Changes to a nanobody against a DUF1488 domain-containing protein

The target is a DUF1488 domain-containing protein from an unclassified Variovorax.
Target sequence: MTSDAIYCFDRASVLFSIYPDGLTGRRVIAEISEDALRDLFGATGGGDSLVQACREHFGVIEQTALHHHRRDPTRPVALVTDDFSVSAVVSEA
The binder is a nanobody (VHH) of 123 residues, numbered sequentially along the chain shown.
Starting design: QVQLQESGGGLVQAGSSLRLACAATGSISSKYDMGWYRQAPGKQRGMVAIIDSSGGTDYADSVKGRFTISRDNAKNTVYLQMNSLKPEDTATYYCHAIDSLELTYYPDIAFYWGQGTQVTVSS

Co-folded model of the target and the binder:
Amino acid sequence: MTSDAIYCFDRASVLFSIYPDGLTGRRVIAEISEDALRDLFGATGGGDSLVQACREHFGVIEQTALHHHRRDPTRPVALVTDDFSVSAVVSEA
Amino acid sequence: QVQLQESGGGLVQAGSSLRLACAATGSISSKYDMGWYRQAPGKQRGMVAIIDSSGGTDYADSVKGRFTISRDNAKNTVYLQMNSLKPEDTATYYCHAIDSLELTYYPDIAFYWGQGTQVTVSS
Repeated sequence: MTSDAIYCFDRASVLFSIYPDGLTGRRVIAEISEDALRDLFGATGGGDSLVQACREHFGVIEQTALHHHRRDPTRPVALVTDDFSVSAVVSEA
Repeated sequence: QVQLQESGGGLVQAGSSLRLACAATGSISSKYDMGWYRQAPGKQRGMVAIIDSSGGTDYADSVKGRFTISRDNAKNTVYLQMNSLKPEDTATYYCHAIDSLELTYYPDIAFYWGQGTQVTVSS
């Protein structure tokens, strides 16, 4: 099933949903910056490319967002490039 | 509570033009982003065009030069002018709105979607 990734121009971010309690549970809106998508995930253009990069790499992006939410549910999840050094360690097989 | 109502879809021949409109009703911030996404059968919903409250725009590469997004803030309405339509533009077109100020205060913020309007372009 595909994410509902949406480019938000005013925030320079792609917005997406995560489900910390499973797909039947609550929805949390997270965002990932344009810069992270360009630096790490191959985005090369405007909002369409940013949305596509988020979708193509959604596995690692989602797990990083879930990790942030679970560590501090009271703060918004706003991912930037530096957040993926911790996620890369967590996602190692 | 915000409701979005799309209009202007239909069946047209390739090379024709259509103008979609999306009227927002209810309480919506003057600082909202609005836009159009589209979904063809068997495909993911993809970005078409977006416009922010200051008139900044962004377009998918596949529609640049053919589609123009605009807004009338007095009517809370966003328009999509679609020129030189191709069969590949056939899709359900969905309006969306995001209140970016709500995102600042909450990790869980509502996205507003219309019900969709069908655009079918025959060759």

The site on the target combines a greasy strand surface (I6, Y7, L15, I29) with a helix start at F9, D10 and R11, a turn around G46, G47 and D48, and two further arginines, R27 and R55. On the binder, CDR1 and CDR2 face target Y7 to D10 and G46 to G47. CDR3 covers I6, L15 and I29, and framework residues Y37, Q44, R45, M47, A60 and W113 also take part. Poses and outcomes alike are computer predictions, taken from a model's view of the interface and not from any measurement, so whether any of these designs really binds is unknown.

1. Problem: In the starting design, what is the effect of D33->Y/I50->A/L103->F, one change in each CDR? Solution: The variant is a poorer predicted binder, so the starting design remains the best design so far. Binder D33 hydrogen-bonds to the backbone of target F9 and D10, I50 lies against Y7 and F9, and L103 touches R11, L15 and I29. The model finds no reliable placement for the variant, so its new contacts cannot be read. Shrinking I50 probably gives up greasy contact, but the three changes cannot be separated.

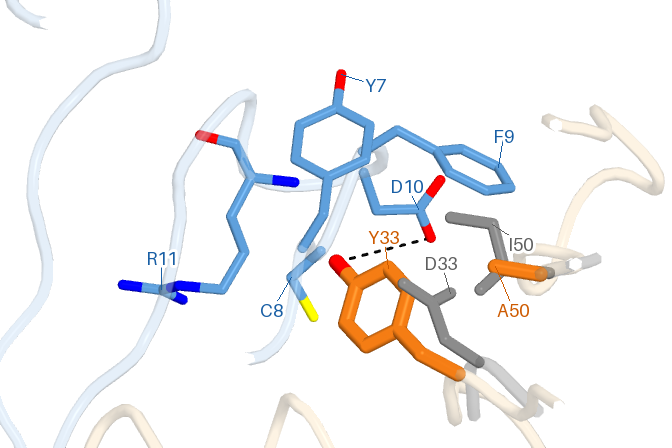
D33->Y and I50->A near target Y7, F9 and D10, with old side chains in gray, new ones in orange and target residues in blue. Each close-up shows one of several predicted models, with close polar atoms joined by dashes; the text counts only contacts that most of the models share.

2. Problem: What happens with D108->S/I109->K/F111->S, all late in CDR3? Solution: The predicted effect is negative, and the best design so far stands. Binder F111 sits on target I6, L15 and I29, D108 makes only slight contact with R27, and I109 has no lasting contact. The variant has no trustworthy pose. A small polar serine is likely a poor substitute for phenylalanine on a greasy patch, though the other two changes may contribute.

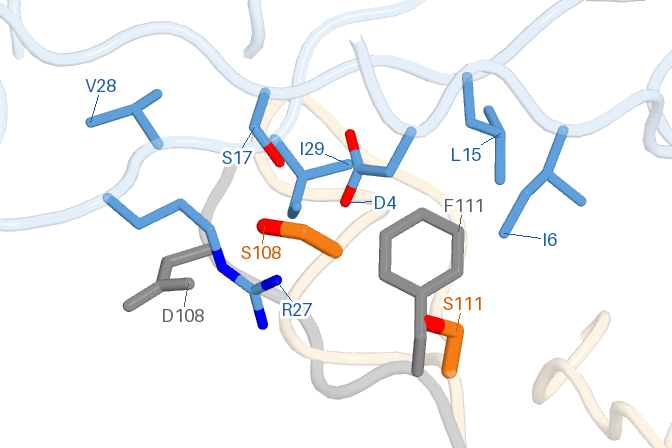
D108->S and F111->S, laid onto the earlier design's pose, near target I6, L15, R27 and I29.

3. Problem: What does D108->I do on its own in CDR3? Solution: It is expected to reduce affinity, and is not carried forward. Binder D108 only grazes target R27, and the variant's own pose is too uncertain to show what replaces that contact. One possible reason is the loss of a negative charge near a positive arginine.

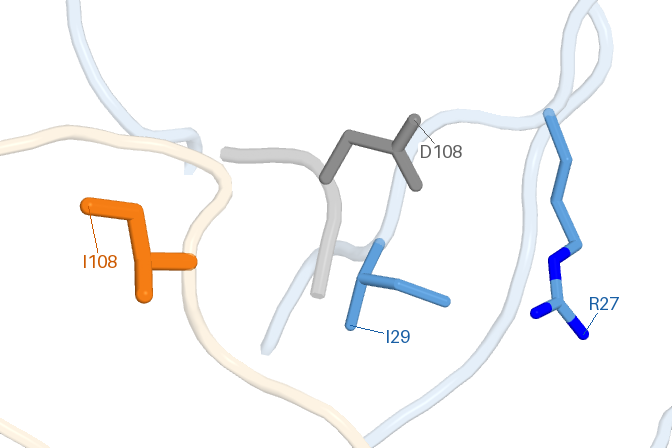
D108->I, laid onto the earlier design's pose, near target R27 and I29.

4. Problem: What is the effect of I50->N in CDR2 joined with H96->R/F111->Y in CDR3? Solution: This combination is computed to be unfavorable, leaving the best design so far in place. Binder I50 covers target Y7 and F9, F111 covers I6, L15 and I29, and H96 lightly meets I6. None of the new side chains can be placed with confidence. Polar asparagine probably suits the greasy neighbors of I50 less well, but no single change can be blamed.

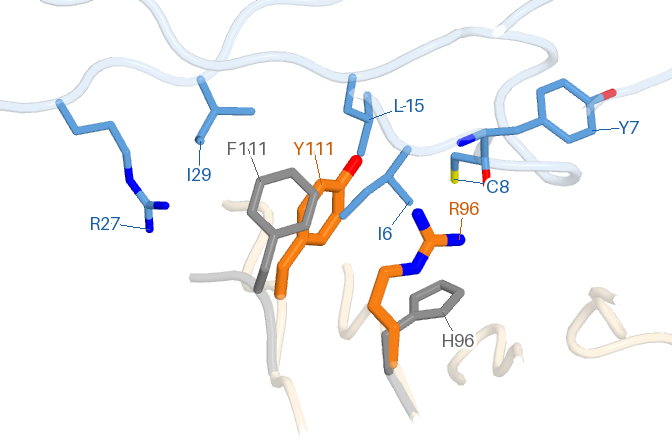
H96->R and F111->Y, laid onto the earlier design's pose, near target I6, L15 and I29.

5. Problem: Does S53->N in CDR2 matter? Solution: Hardly, since the predicted affinity stays about the same and the best design so far is kept. Binder S53 has only a faint contact with target D10, and N53 has no lasting one. Elsewhere, binder Q44 gains a hydrogen bond to target R55 while S100 loses its contact with R11. A position that contributes so little probably has little to lose.

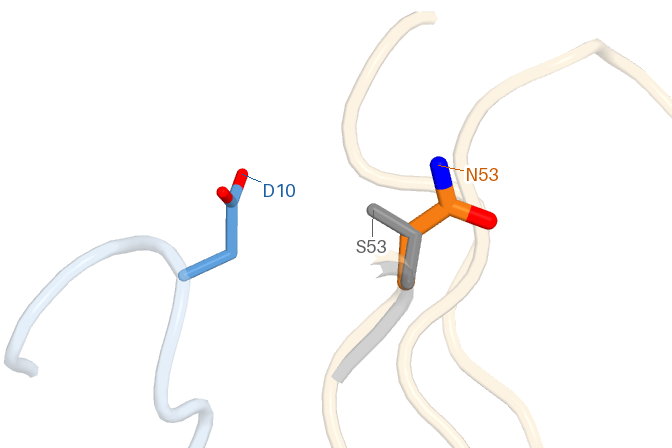
S53->N near target D10.

6. Problem: What does D58->Y do, at the end of CDR2? Solution: It makes a poorer predicted binder, and D58 stays. This aspartate rests against target G46, and its side chain hydrogen-bonds to the backbone of G47. The variant has no dependable pose, so the fate of that bond is unknown. The much larger tyrosine may not fit where the short acid did.

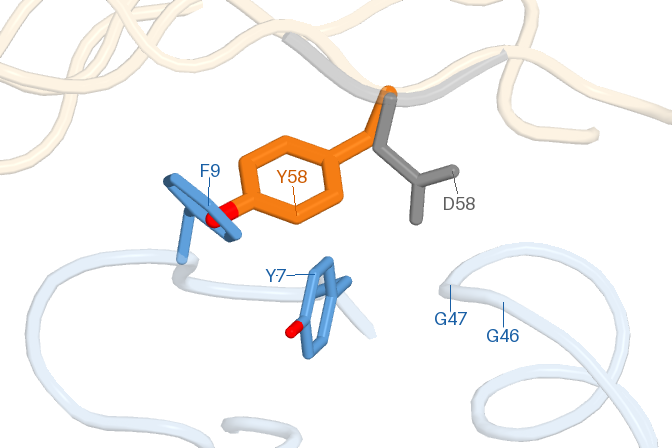
D58->Y, laid onto the earlier design's pose, near target F9, G46 and G47.

7. Problem: How does CDR3 respond to D108->Y? Solution: The predicted effect is negative, and the change is dropped. As before, binder D108 offers only a slight touch to target R27, and the variant gives no pose worth interpreting. Like D108->I, this change removes a negative charge near R27, which may be part of the cause.

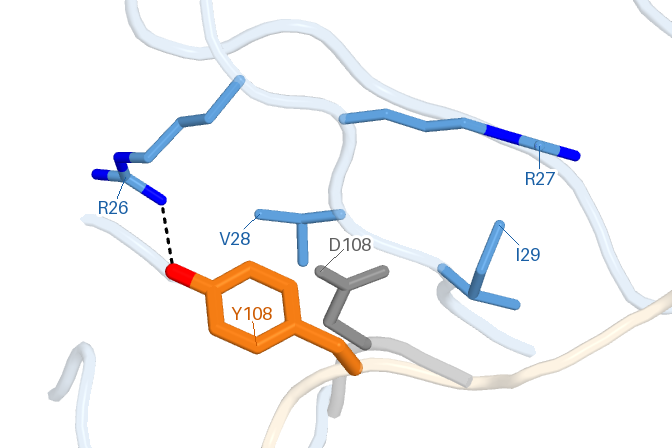
D108->Y near target R27, V28 and I29.

8. Problem: Can a larger aromatic ring serve at F111->W in CDR3? Solution: It can, but with no clear gain: the variant is computed to be roughly equal, so F111 is retained. Phenylalanine touches target I6, L15 and I29. Tryptophan keeps all three and adds D4, F16 and R27, while binder D58 gains contact with F9. The extra contacts do not explain why the prediction fails to improve.

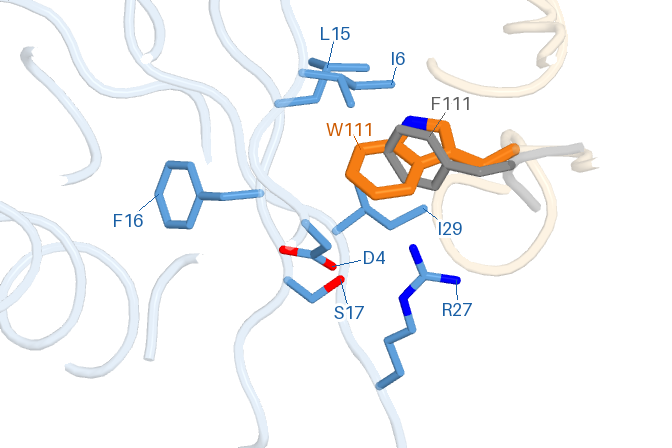
F111->W near target D4, I6, L15, F16, R27 and I29.

9. Problem: What follows from I109->L in CDR3? Solution: Essentially no change in predicted affinity, so I109 is kept. Neither side chain has a lasting contact with the target, although binder D58 gains contact with target F9. Exchanging two greasy residues of similar size is a mild change, which fits the result.

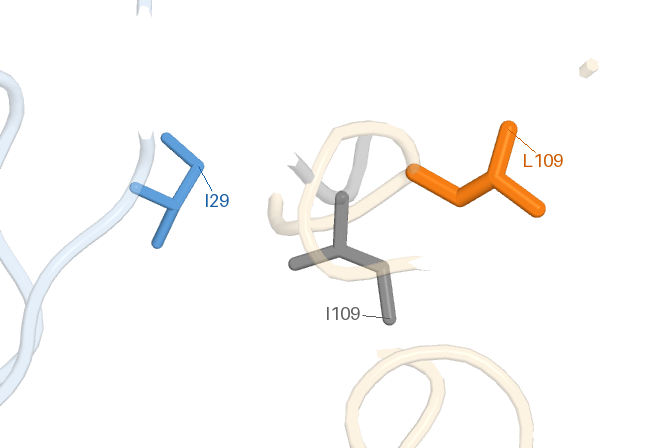
I109->L near target I29.

10. Problem: What does D33->Q do in CDR1? Solution: It is expected to enhance affinity, and the variant becomes the best design so far. Binder D33 hydrogen-bonds to the backbone of target F9 and D10, but its negative charge sits close to that of D10. Q33 hydrogen-bonds to the backbone of Y7 and F9 instead, while D58 loses its contact with G46. Neutral glutamine probably helps by removing the repulsion while keeping hydrogen bonds.

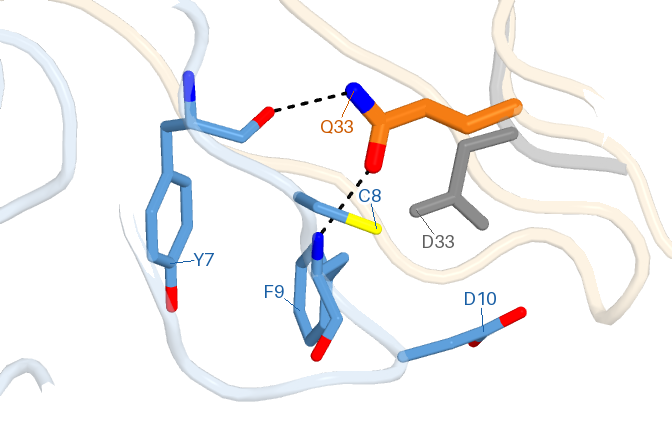
D33->Q near target Y7, F9 and D10.

11. Problem: With Q33 in place, what does D52->N do in CDR2? Solution: The change is computed to be favorable, and N52 joins Q33 in the best design so far. Binder D52 lies against target F9 with its negative charge near D10. N52 hydrogen-bonds to D10 and rests against it, and M47 gains contact with Y7. The likely reason is that a neutral amide can pair with an acid that a second acid would repel.

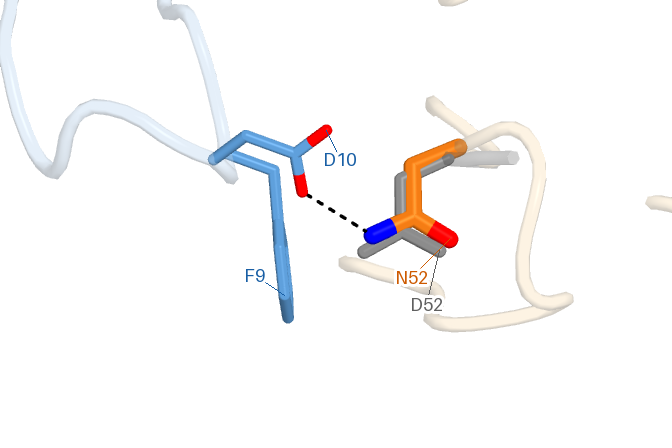
D52->N near target F9 and D10.

12. Problem: What is the effect of E102->R/P107->D/D108->I in CDR3? Solution: The predicted effect is close to neutral, and none of the three is carried forward. In the best design so far, none of these binder residues has a lasting target contact. In the variant, D107 forms a salt bridge with target R11, Y106 meets P76 and I109 meets R11, but L103 loses R11 and L15. The losses may offset the gains.

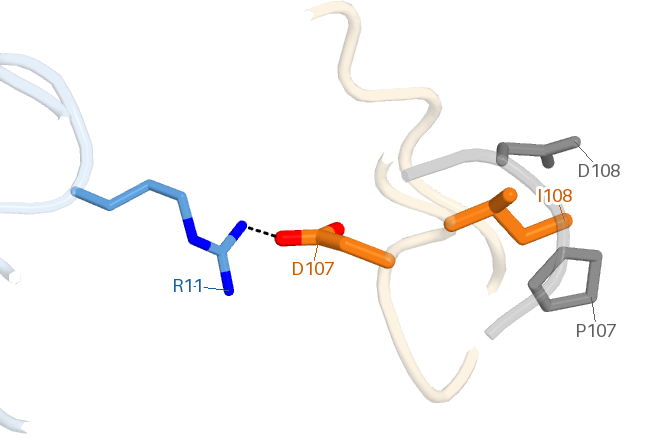
P107->D and D108->I near target R11, with the old binder laid onto the new pose.

13. Problem: Does Y106->K in CDR3 alter the prediction? Solution: Not noticeably, and Y106 is kept. Neither tyrosine nor lysine has a lasting contact with the target here, which agrees with the small effect.

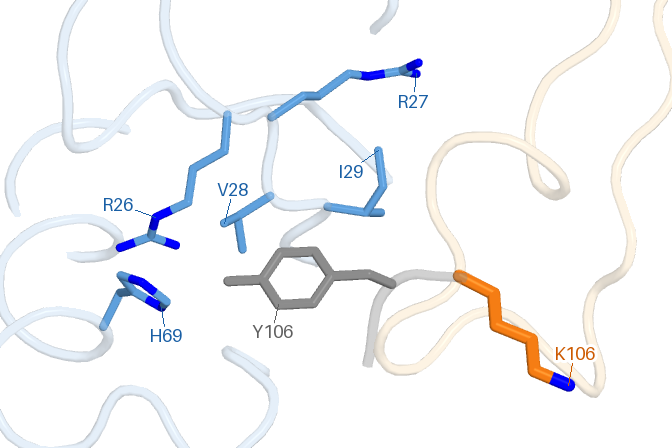
Y106->K near target R27, I29 and H69.

14. Problem: What happens with T57->I/D58->F in CDR2 and Y106->R in CDR3? Solution: The variant is a far poorer predicted binder, and the best design so far is unchanged. Binder D58 hydrogen-bonds to the backbone of target G47, T57 has a marginal contact with F9, and Y106 has none that lasts. No reliable pose emerges for the variant. Phenylalanine cannot make the side-chain hydrogen bond of D58, a plausible part of the loss, but the changes were made together.

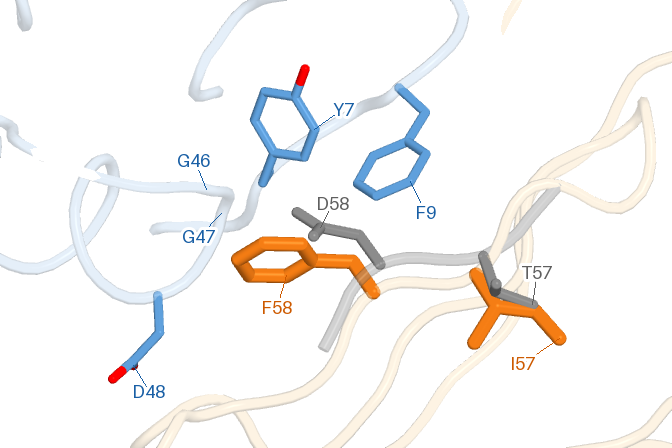
T57->I and D58->F near target F9, G46, G47 and D48.

15. Problem: What is the effect of N52->W in CDR2 with Y106->E/I109->F in CDR3? Solution: It is expected to reduce affinity, so N52 remains. The asparagine hydrogen-bonds to target D10 and rests against it, whereas W52 lies on F9 and binder I50 loses its own contact with F9. Positions 106 and 109 lack lasting contacts before and after. Losing the polar partner of D10 is a likely factor, though not an isolated one.

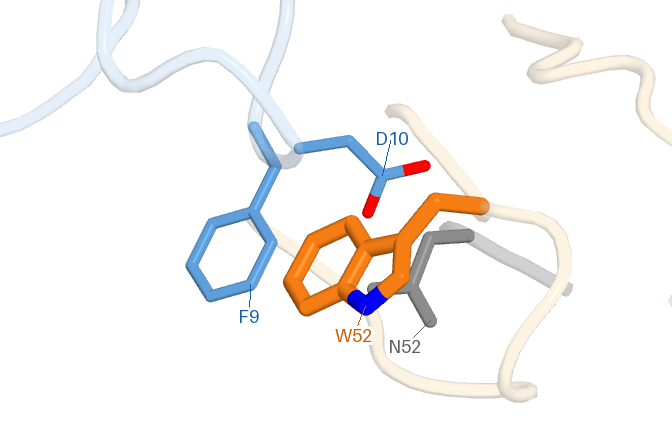
N52->W near target F9 and D10.

16. Problem: Is Y105->H in CDR3 of any consequence? Solution: Very little, as the predicted affinity is about level and Y105 stays. Neither side chain keeps a contact with the target. Binder N52 gains contact with target F9, without a visible benefit.

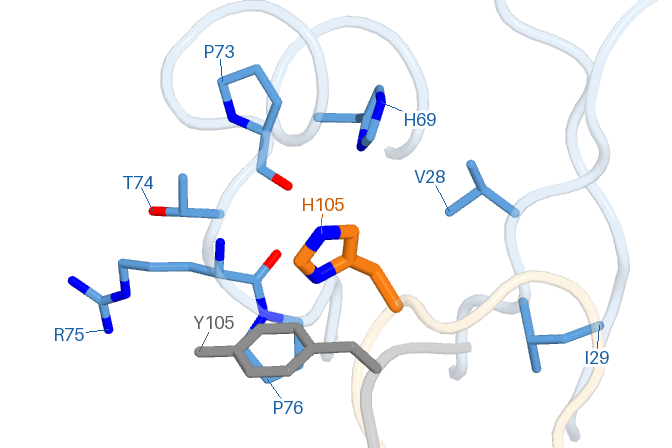
Y105->H near target I29, H69, P73 and P76.

17. Problem: What do P107->D/D108->I/A110->D do together in CDR3? Solution: The predicted effect is positive, and all three are carried forward. None of the old side chains has a lasting contact. Now D107 forms a salt bridge with target R11 and D110 another with R27, while I108 still has no lasting contact. Binder Y106 meets P76, I109 meets R11 and F111 reaches F16, though L103 loses R11 and L15. Two acids facing two arginines is a sensible reason. Variant 12 shares the first two changes without a gain, which points toward A110->D, but it also carried E102->R, so the credit stays uncertain.

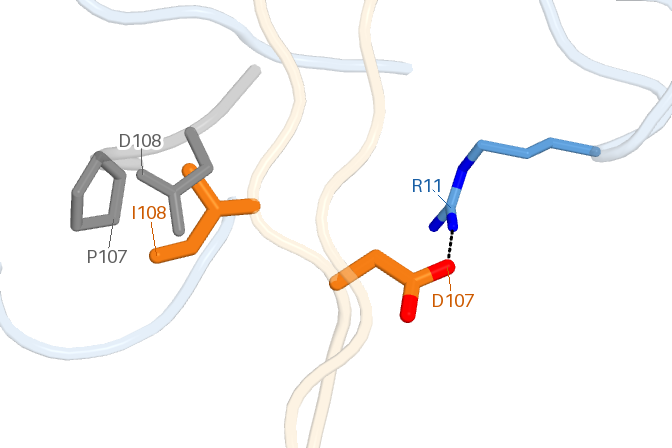
P107->D and D108->I near target R11, with the old binder laid onto the new pose.

The overall best design carries D33->Q/D52->N/P107->D/D108->I/A110->D and is a far better predicted binder than the starting design, with a moderately confident interface.
Final design: QVQLQESGGGLVQAGSSLRLACAATGSISSKYQMGWYRQAPGKQRGMVAIINSSGGTDYADSVKGRFTISRDNAKNTVYLQMNSLKPEDTATYYCHAIDSLELTYYDIIDFYWGQGTQVTVSS

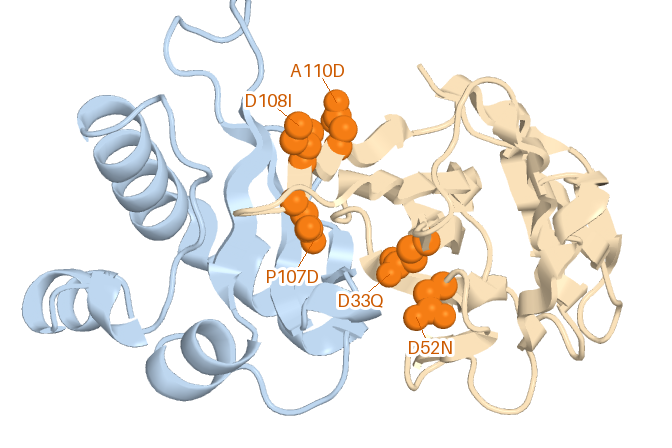
The whole final complex, with the target in pale blue, the binder in pale orange and the side chains that differ from the start as orange spheres.

What does this target want from a binder? Near target D10, the predictions favor neutral, polar side chains: Q33 and N52 each improve on an aspartate as single changes. Near G47, they favor keeping binder D58, since tyrosine alone is unfavorable and phenylalanine appears in a much poorer combination. On the greasy patch of I6, L15 and I29, an aromatic residue at 111 suits, with phenylalanine and tryptophan about equal. Serine and tyrosine there were tried only in poorer combinations. I50 is best left greasy, though its replacements were never tested alone.

Facing target R11 and R27, acids at 107 and 110 look useful as part of a set. Position 108 depends on its surroundings: isoleucine is unfavorable alone in the starting design, yet acceptable beside D107 later. Positions 53, 105, 106 and 109 tolerate at least one mild change with little effect. The predictions advise against adding negative charge beside D10, bulk at 58, or a large ring at 52, the last with some doubt because it was tested in company.